Nanobody mutations at the interface with a Lactobacillus DUF2969 protein

Target, a DUF2969 domain-containing protein from Lactobacillus: MSRNQENIGIEVNELSGRRVPTWEVVIPKKRQIGLIEQVDGKFRVTSSKSKNVMFAKSLDAGINDLLAYFTLHEK

Starting nanobody, numbered sequentially along the chain: EVQLAESGGGLVEPGGSLRLSCAASGRPVSDIAVGWGRQAPGKQRELVATILRSGVVFYVDSVKGRFTISRDNAKNTVYLQMNSLKPEDTAVYYCNALIMINLGEARDSWGQGTQVTVSS

Folding the sequences together gives this model.
């Protein structure tokens, strides 16, 4: 494993039965780190660890924001 | 692929200030989440500040109000302004990038580090 780089696997699963398109974001060991909902042309990003809500312009930007937030706050 | 080069470390007295720079290449800094981590002797490296692709910033509590992360897209550079420095801020400071490869994979990259020493 490189000391300077590491790949992080992500599962992005669309949830059924939601009023808007909704994806859960899961990292290794089946830890859900948040949800992303498509609302009015924006992506609403909610962390499972906090009340923080963020908005992104795309699904990939929302996943990136969620991972960056999680990495900062996870020990 | 992104390469990160830190600079601006040094020796400073308690209460002093330093500004760290992280020059990035390979990717625009506006397309990635960029942060700063630090590793004190005998401790694990930990992130202390991050700036998201959107420009939103987050800090850990121990540096809130003293450190400011910012981004200059034209220079492809991220800065950490460190004010009111304390001896406990002594560490090697590393720039960090978090990049989406695809929806199922991200890459976490670190620079080589720059030493910050806060001492009388």
């Amino acid at each position: 494993m490189s000391r300077n780089q590491e790949n992080i696997g992500i599962e992005v699963n669309e949830l059924s039965g939601r009023r808007v398109p909704t994806w859960e974001v899961v990292i290794p060991k089946k830890r859900q780190i948040g949800l992303i909902e498509q609302v009015d042309g924006k992506f609403r990003v909610t962390s499972s660890k906090s009340k923080n809500v963020m908005f992104a312009k795309s699904l990939d930007a929302g996943i990136n924001d969620l991972l960056a937030y999680f990495t900062l706050h996870e020990k | 692929e992104v390469q990160l080069a830190e600079s601006g470390g040094g020796l400073v007295e308690p209460g002093g200030s330093l500004r760290l720079s992280c020059a990035a290449s390979g990717r625009p800094v506006s397309d990635i989440a960029v942060g700063w981590g630090r590793q004190a002797p005998g401790k694990q490296r930990e992130l202390v500040a991050t700036i998201l692709r959107s420009g939103v910033v987050f800090y850990v509590d121990s540096v809130k109000g003293r450190f400011t992360i910012s981004r200059d897209n034209a220079k492809n550079t991220v800065y950490l302004q460190m004010n009111s420095l304390k001896p406990e801020d002594t560490a090697v400071y590393y720039c960090n990038a978090l990049i989406m490869i695809n929806l199922g994979e991200a890459r976490d990259s670190w620079g080589q580090g720059t030493q910050v020493t806060v001492s009388s």

All structures and binding effects here are predicted by computation, and none was measured.

Step 1. In the starting nanobody, the first template, CDR3 Gly104 shares a backbone hydrogen bond with target Ile10 and is mutated to Thr. Computed binding goes up, and the variant becomes the template. Thr104 keeps that bond and adds no contact, so the gain may come from replacing a flexible glycine in an extended segment.

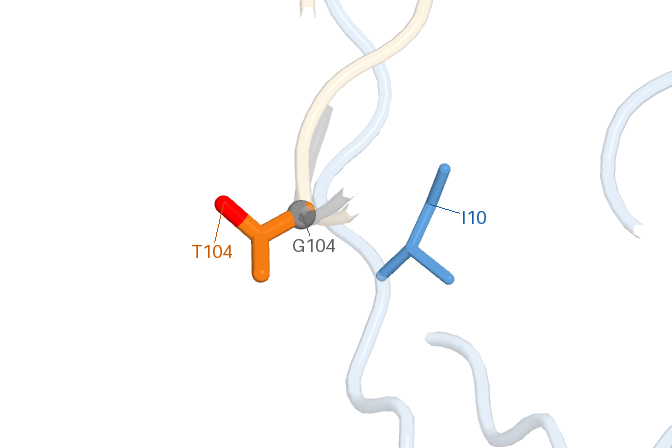
Gly104 to Thr beside target Ile10, with the old side chain gray, the new one orange and target residues blue. Here and below, any dashes link polar atoms that lie close in one sampled model; the text counts only contacts that most of the models share.

Step 2. Two CDR3 residues change, Leu98 to Val and Arg107 to Ser. Leu98 lies against target Leu67 and Ala68 and bonds through its backbone to Asn64, while Arg107 touches target Gln5 and hydrogen-bonds to Asn7. The modelled interface deteriorates sharply, and the template stays. Val98 no longer reaches Leu67, and Ser107 bonds to Gln5 instead of Asn7. Either shortened side chain could be responsible.

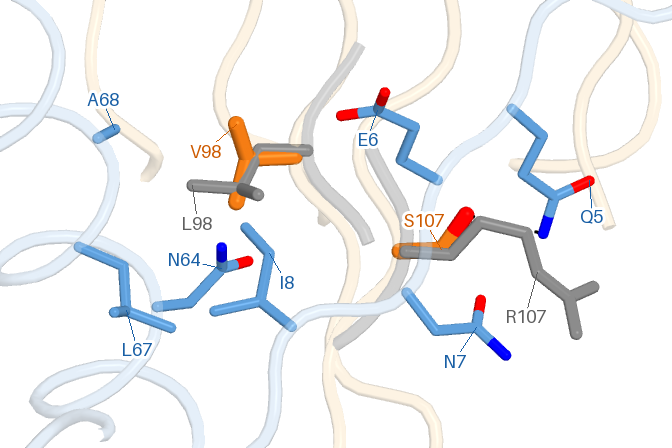
Leu98 to Val and Arg107 to Ser, with target Gln5, Asn7, Asn64, Leu67 and Ala68.

Step 3. The mutations are Thr50 to Ser in CDR2 and Ile101 to Ala in CDR3. Thr50 rests against target Leu72, and Ile101 only grazes target Asn7. Computed binding goes down, so both are dropped. Ser50 hardly reaches Leu72, and Ala101 has no lasting contact. Losing the threonine methyl beside a leucine is a plausible cost, though it is not tested alone.

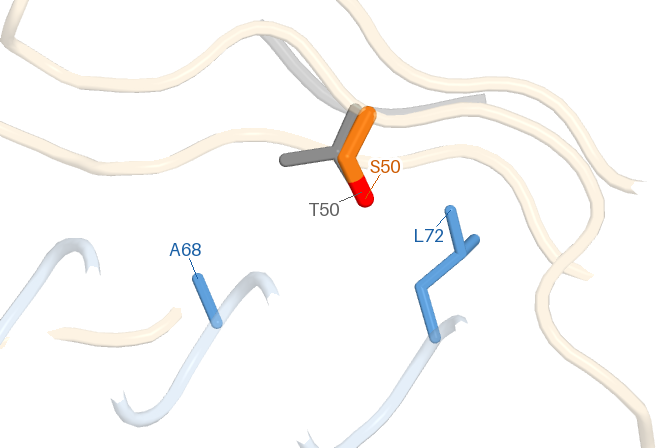
Thr50 to Ser, with target Ala68 and Leu72.

Step 4. Thr104 to Phe is combined with Ala106 to Asn, at CDR3 positions whose backbones pair with target Ile10 and Ile8, respectively. Computed binding goes down steeply, and neither is kept. The variant cannot be placed reliably on the target, so its contacts are unknown. One or both larger side chains may obstruct the strand pairing.

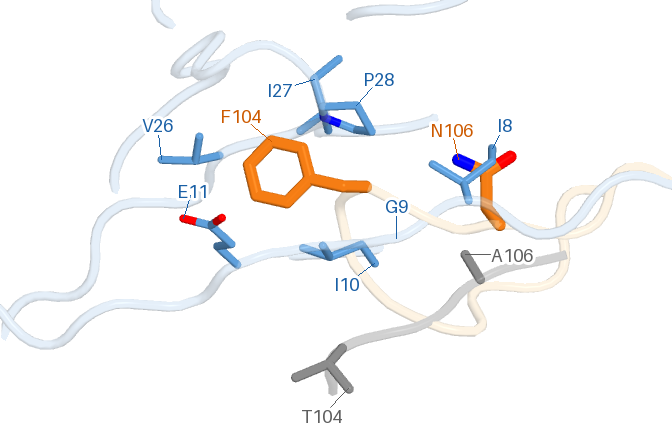
Thr104 to Phe and Ala106 to Asn, laid onto the template's pose near target Ile8, Gly9 and Ile10.

Step 5. CDR3 receives Met100 to His and Arg107 to His. Met100 sits among target Ile10, Ile63 and Asn64, and Arg107 engages target Gln5 and Asn7. A large deterioration of the modelled interface leaves the template in place. Again the binding arrangement is uncertain. A rigid, polar ring probably suits the two isoleucines less than a flexible methionine, but His107 may also contribute.

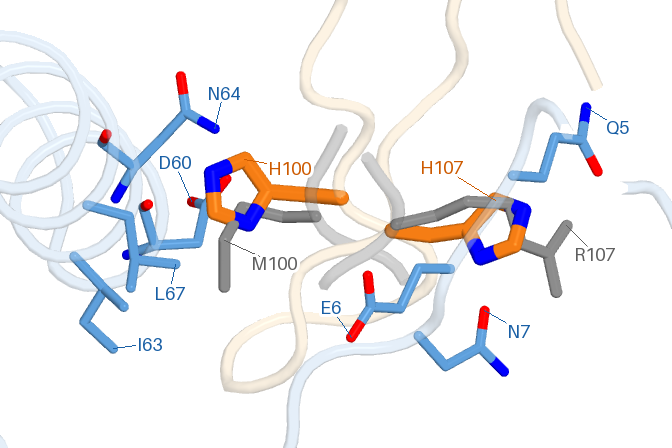
Met100 to His and Arg107 to His, laid onto the template's pose near target Gln5, Asn7, Ile63 and Asn64.

Step 6. CDR2 takes Val57 to Thr and Phe58 to Glu. Val57 has no persistent target contact, whereas Phe58 lies against target Met54 and Tyr69. The modelled interface improves, and both mutations enter the template. Glu58 gives up Met54, keeps Tyr69 and hydrogen-bonds to target His73, while Thr57 stays clear of the target. Binder Arg53 gains a hydrogen bond to target Asn64, and the backbones of Arg53 and Ser54 bond to target Asp65. These polar contacts may explain the gain, which belongs to the pair.

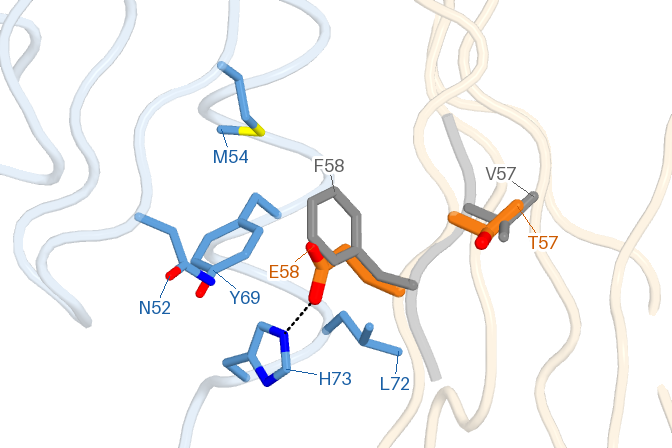
Val57 to Thr and Phe58 to Glu, with target Met54, Tyr69, Leu72 and His73.

Step 7. Ala33 to Val enlarges a CDR1 residue that brushes target Asn64, Asp65 and Ala68. Computed binding is essentially unchanged, and the template keeps alanine. Val33 meets Ala68, and binder Leu103 gains target Ile63. However, binder Thr50 loses target Leu72, and binder Arg53 loses its packing with Asn64 and backbone bond to Asp65. The gains and losses appear to cancel.

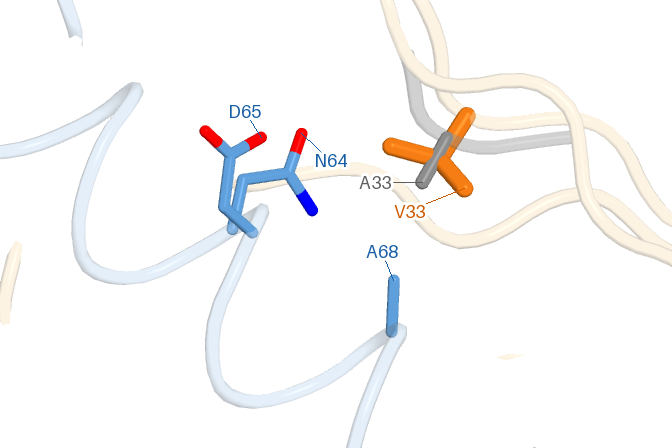
Ala33 to Val, with target Asn64, Asp65 and Ala68.

Step 8. CDR3 Asp108, whose backbone pairs with target Glu6, is mutated to Ile. Computed binding goes down, and Asp108 is retained. Ile108 preserves the pairing and adds side-chain contact with Glu6, but binder Met100 and Leu103 lose target Ile10 and Leu59, respectively. A nonpolar group beside glutamate is probably poor compensation for that hydrophobic packing.

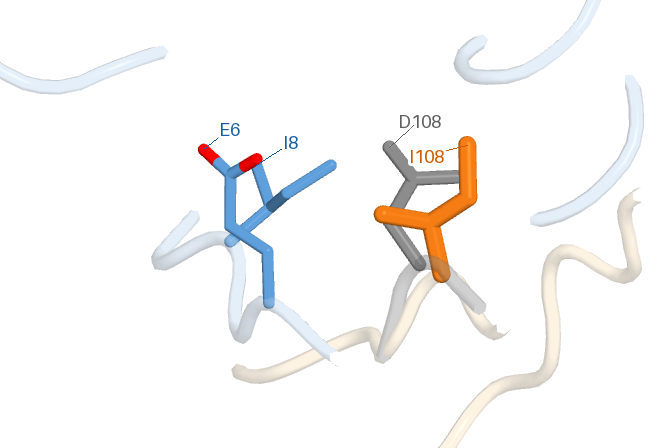
Asp108 to Ile, with target Glu6 and Ile8.

Step 9. Ser54 to Thr in CDR2 accompanies Thr104 to Ile in CDR3. The old residues bond through their backbones to target Asp65 and Ile10, respectively. The modelled interface deteriorates greatly, and the pair is discarded. Ile104 keeps its bond, but Thr54 merely skims target Phe55 and Asp65. Binder Arg53 loses its hydrogen bond to target Asn64, although binder Ala33 gains one. This suggests a disturbed CDR2, without clearing Ile104.

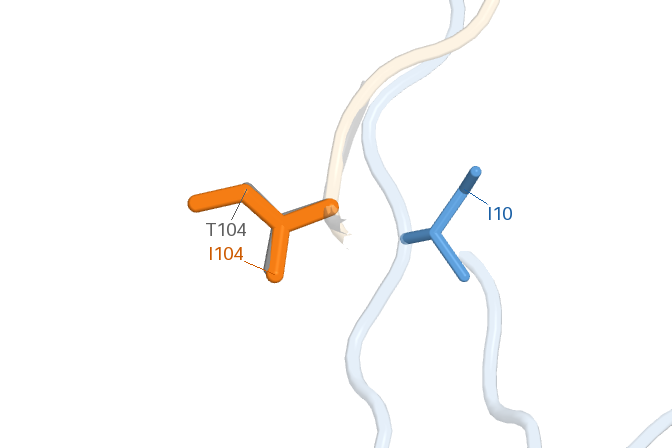
Thr104 to Ile, with target Ile10.

Step 10. Ala33 to Val is paired with Thr104 to Arg. Ala33 lightly touches target Asn64, Asp65 and Ala68, and Thr104 pairs with target Ile10. Computed binding holds about level, so the template stands. Val33 contacts Asn64 and Ala68, while binder Arg53 loses Asn64. Arg104 retains the backbone bond, suggesting that this position can accommodate a long side chain.

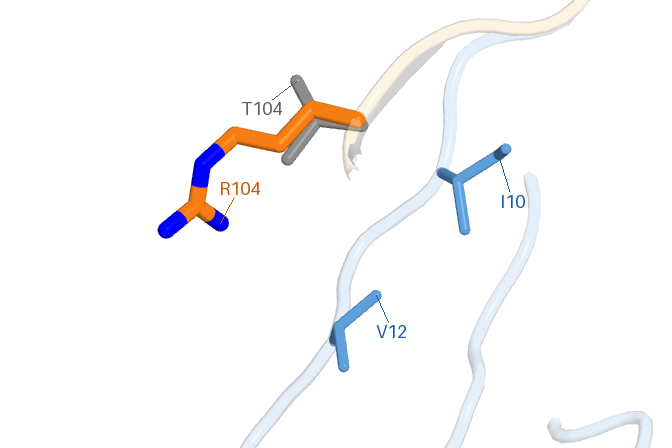
Thr104 to Arg, with target Ile10 and Val12.

Step 11. The CDR2 mutations are Arg53 to Tyr and Tyr59 to Met. Arg53 forms a salt bridge with target Asp60 and also engages Ala61, Asn64 and Asp65, whereas Tyr59 only grazes target Leu72 and His73. Computed binding goes far down, and neither is adopted. Tyr53 keeps Ala61 and the backbone bond to Asp65 but loses Asp60 and Asn64. Met59 remains peripheral, so the missing arginine is the likelier cause.

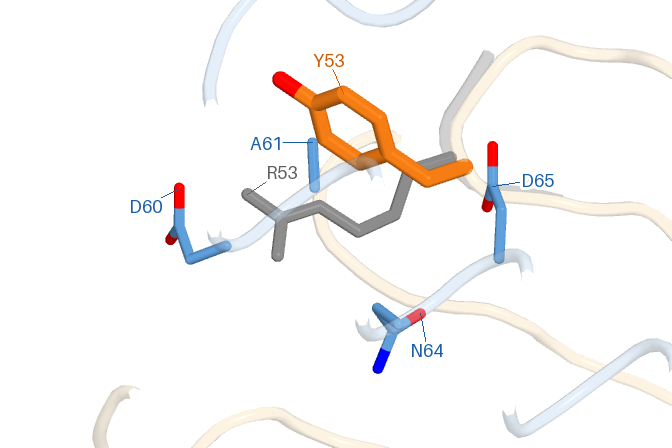
Arg53 to Tyr, with target Asp60, Ala61, Asn64 and Asp65.

Step 12. Val34 to Met in CDR1 and Asn102 to Ser in CDR3 replace residues without stable target contacts. Computed binding goes up, making this variant the template. Neither new residue engages the target, so the contacts do not explain the result. An indirect effect on loop shape or internal packing is possible.

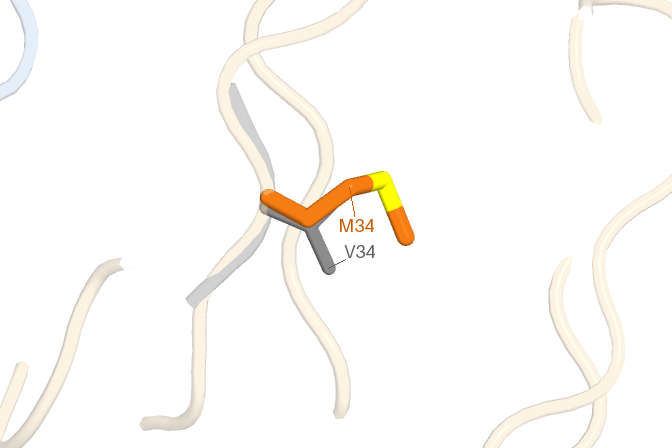
Val34 to Met, with no target residue close enough to be drawn.

Step 13. Ala106 to Met lengthens the CDR3 residue whose backbone pairs with target Ile8. The modelled interface deteriorates, and alanine stays. Met106 keeps the pairing and reaches target Ile10, Asn64 and Leu67, but binder Met100 loses Ile10. The two methionines may compete for space. A preference for a small residue here would also fit step 4.

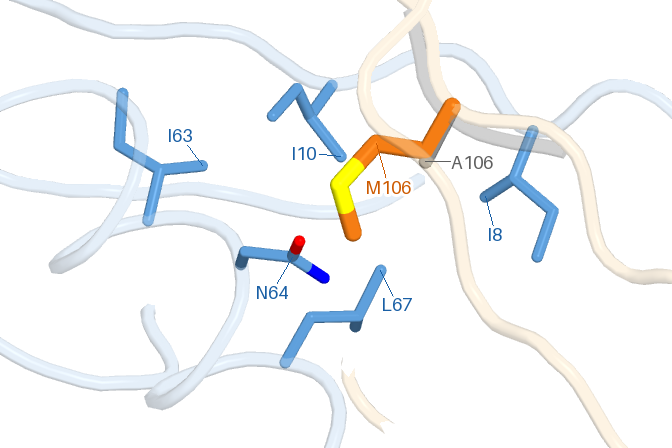
Ala106 to Met, with target Ile8, Ile10, Ile63, Asn64 and Leu67.

Step 14. CDR1 takes Pro28 to Thr and Ala33 to Val. Pro28 makes no regular target contact, and Ala33 skims target Asn64, Asp65 and Ala68. There is no clear change in computed binding, and neither is carried forward. Thr28 stays off the target. Val33 meets Asn64 and Ala68, apparently at the expense of binder Arg53, which loses Asn64 and Asp65.

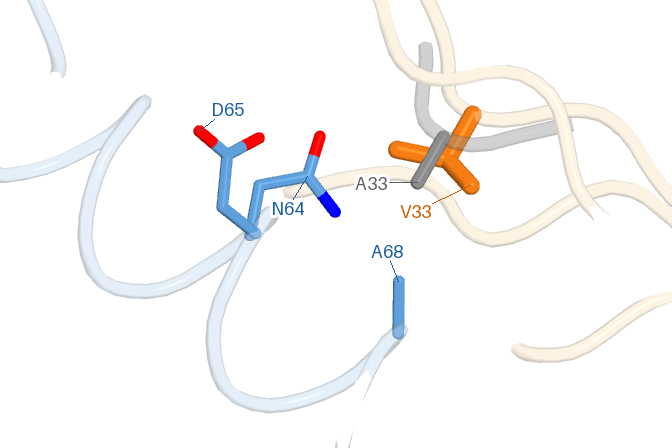
Ala33 to Val in the variant carrying Thr28, with target Asn64, Asp65 and Ala68.

Step 15. Ala33 to Val is made alone on the current template, where the alanine still brushes target Asn64, Asp65 and Ala68. The modelled interface is about as good as before, and the template remains. Val33 contacts Asn64 and Ala68, but binder Arg53 no longer lies against Asn64, and both Arg53 and Ser54 lose their backbone bonds to Asp65. Valine seems to redistribute contact between the loops.

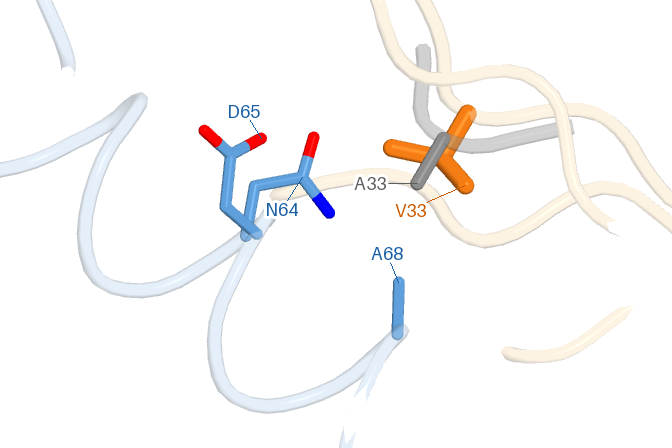
Ala33 to Val alone, with target Asn64, Asp65 and Ala68.

Step 16. Ala33 to Val is joined by Ile99 to Val in CDR3. Both old residues lightly touch target Asn64, and Ala33 also borders Asp65 and Ala68. Computed binding scarcely moves, so both are set aside. Val33 again gains Asn64 and Ala68 as binder Arg53 loses Asn64 and Asp65. Val99 has no lasting contact, suggesting that the isoleucine's slight touch matters little.

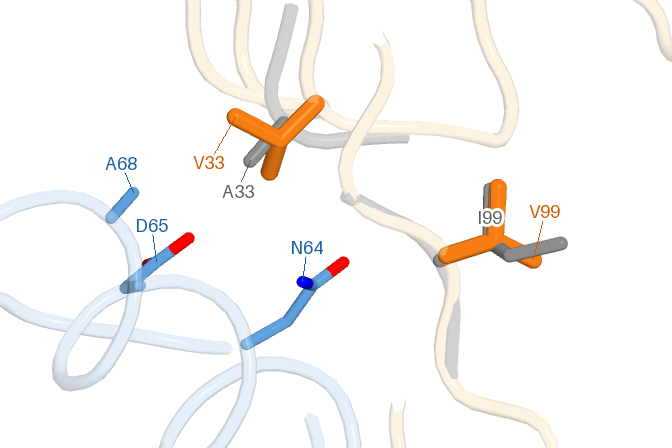
Ala33 to Val and Ile99 to Val, with target Asn64, Asp65 and Ala68.

Step 17. CDR3 Ser109, in marginal contact with target Asn4 and Gln5, is mutated to Trp. Down goes computed binding, and the template keeps serine. Trp109 rests against Gln5, and binder Leu52 gains target Ala68. These contacts do not account for the decline, although a bulky aromatic may fit poorly beside this polar segment.

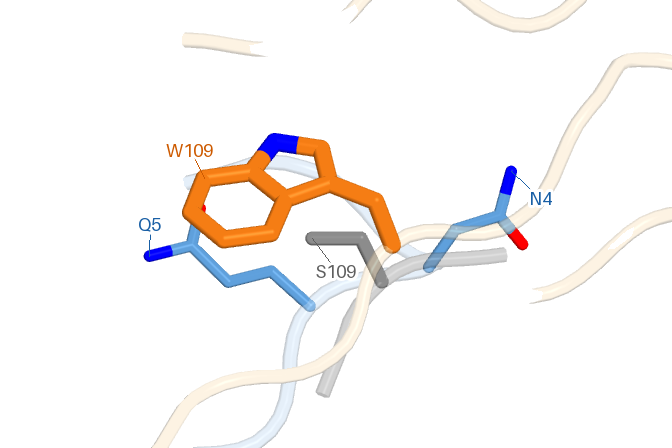
Ser109 to Trp, with target Asn4 and Gln5.

Step 18. CDR2 takes Arg53 to Ile and Tyr59 to Asn. Arg53 holds the salt bridge to target Asp60 and contacts Ala61, Asn64 and Asp65, while Tyr59 borders target Leu72 and His73. The modelled interface deteriorates, and both are rejected. Ile53 lies against Ala61, Asn64 and Asp65 but forms neither the salt bridge nor the hydrogen bond to Asn64. Asn59 remains peripheral. As in step 11, the lost arginine is the probable cause, though position 59 changes both times.

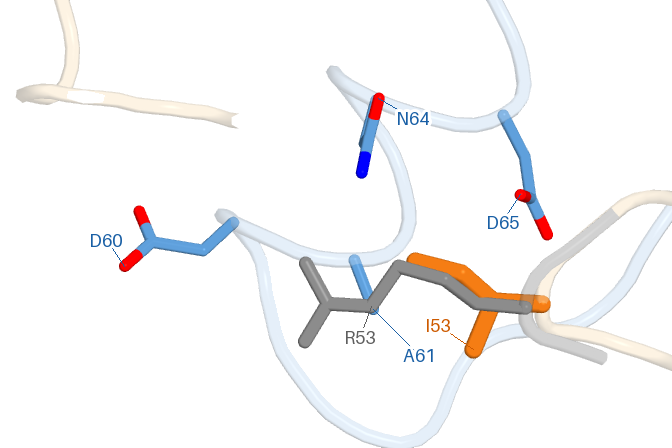
Arg53 to Ile, with target Asp60, Ala61, Asn64 and Asp65.

The best design is the template from step 12, carrying Val34 to Met, Val57 to Thr, Phe58 to Glu, Asn102 to Ser and Gly104 to Thr. Its interface is confidently modelled, and its computed binding is far above that of the start.

Final nanobody: EVQLAESGGGLVEPGGSLRLSCAASGRPVSDIAMGWGRQAPGKQRELVATILRSGVTEYVDSVKGRFTISRDNAKNTVYLQMNSLKPEDTAVYYCNALIMISLTEARDSWGQGTQVTVSS

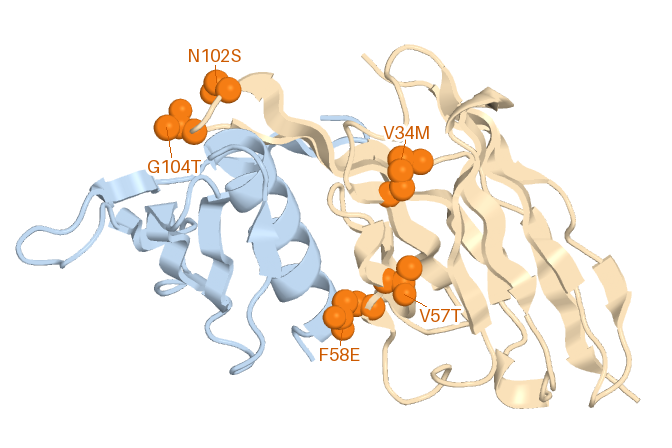
The final complex, with the target pale blue, the binder pale orange and side chains that differ from the start as orange spheres.

The predictions favor a binder that grips both the target's N-terminal strand and its helix. Along the strand, the backbones of binder positions 104, 106, 108 and 110 pair with target Ile10, Ile8, Glu6 and Asn4. Threonine is preferred to glycine at 104, alanine to methionine at 106 and aspartate to isoleucine at 108. Binder Glu105 and Arg107 supply hydrogen bonds to target Asn7.

Along the helix, the modelled interface relies on nonpolar binder side chains: Leu98 at target Leu67 and Ala68, Met100 and Leu103 at target Ile63, and Leu47, Val60 and the partly polar Thr50 at target Leu72. Polar contacts complete it, with binder Arg53 at target Asp60 and Asn64, Ser54 at target Asp65 and Glu58 at target His73. Support for most of these side chains comes from paired mutations or contacts alone. The predictions argue against removing the charge at binder position 53, shortening 98, placing a polar ring at 100 or adding bulk at 106 and 109. Extra contact that displaces a neighbour's, as with Val33, brings no computed gain.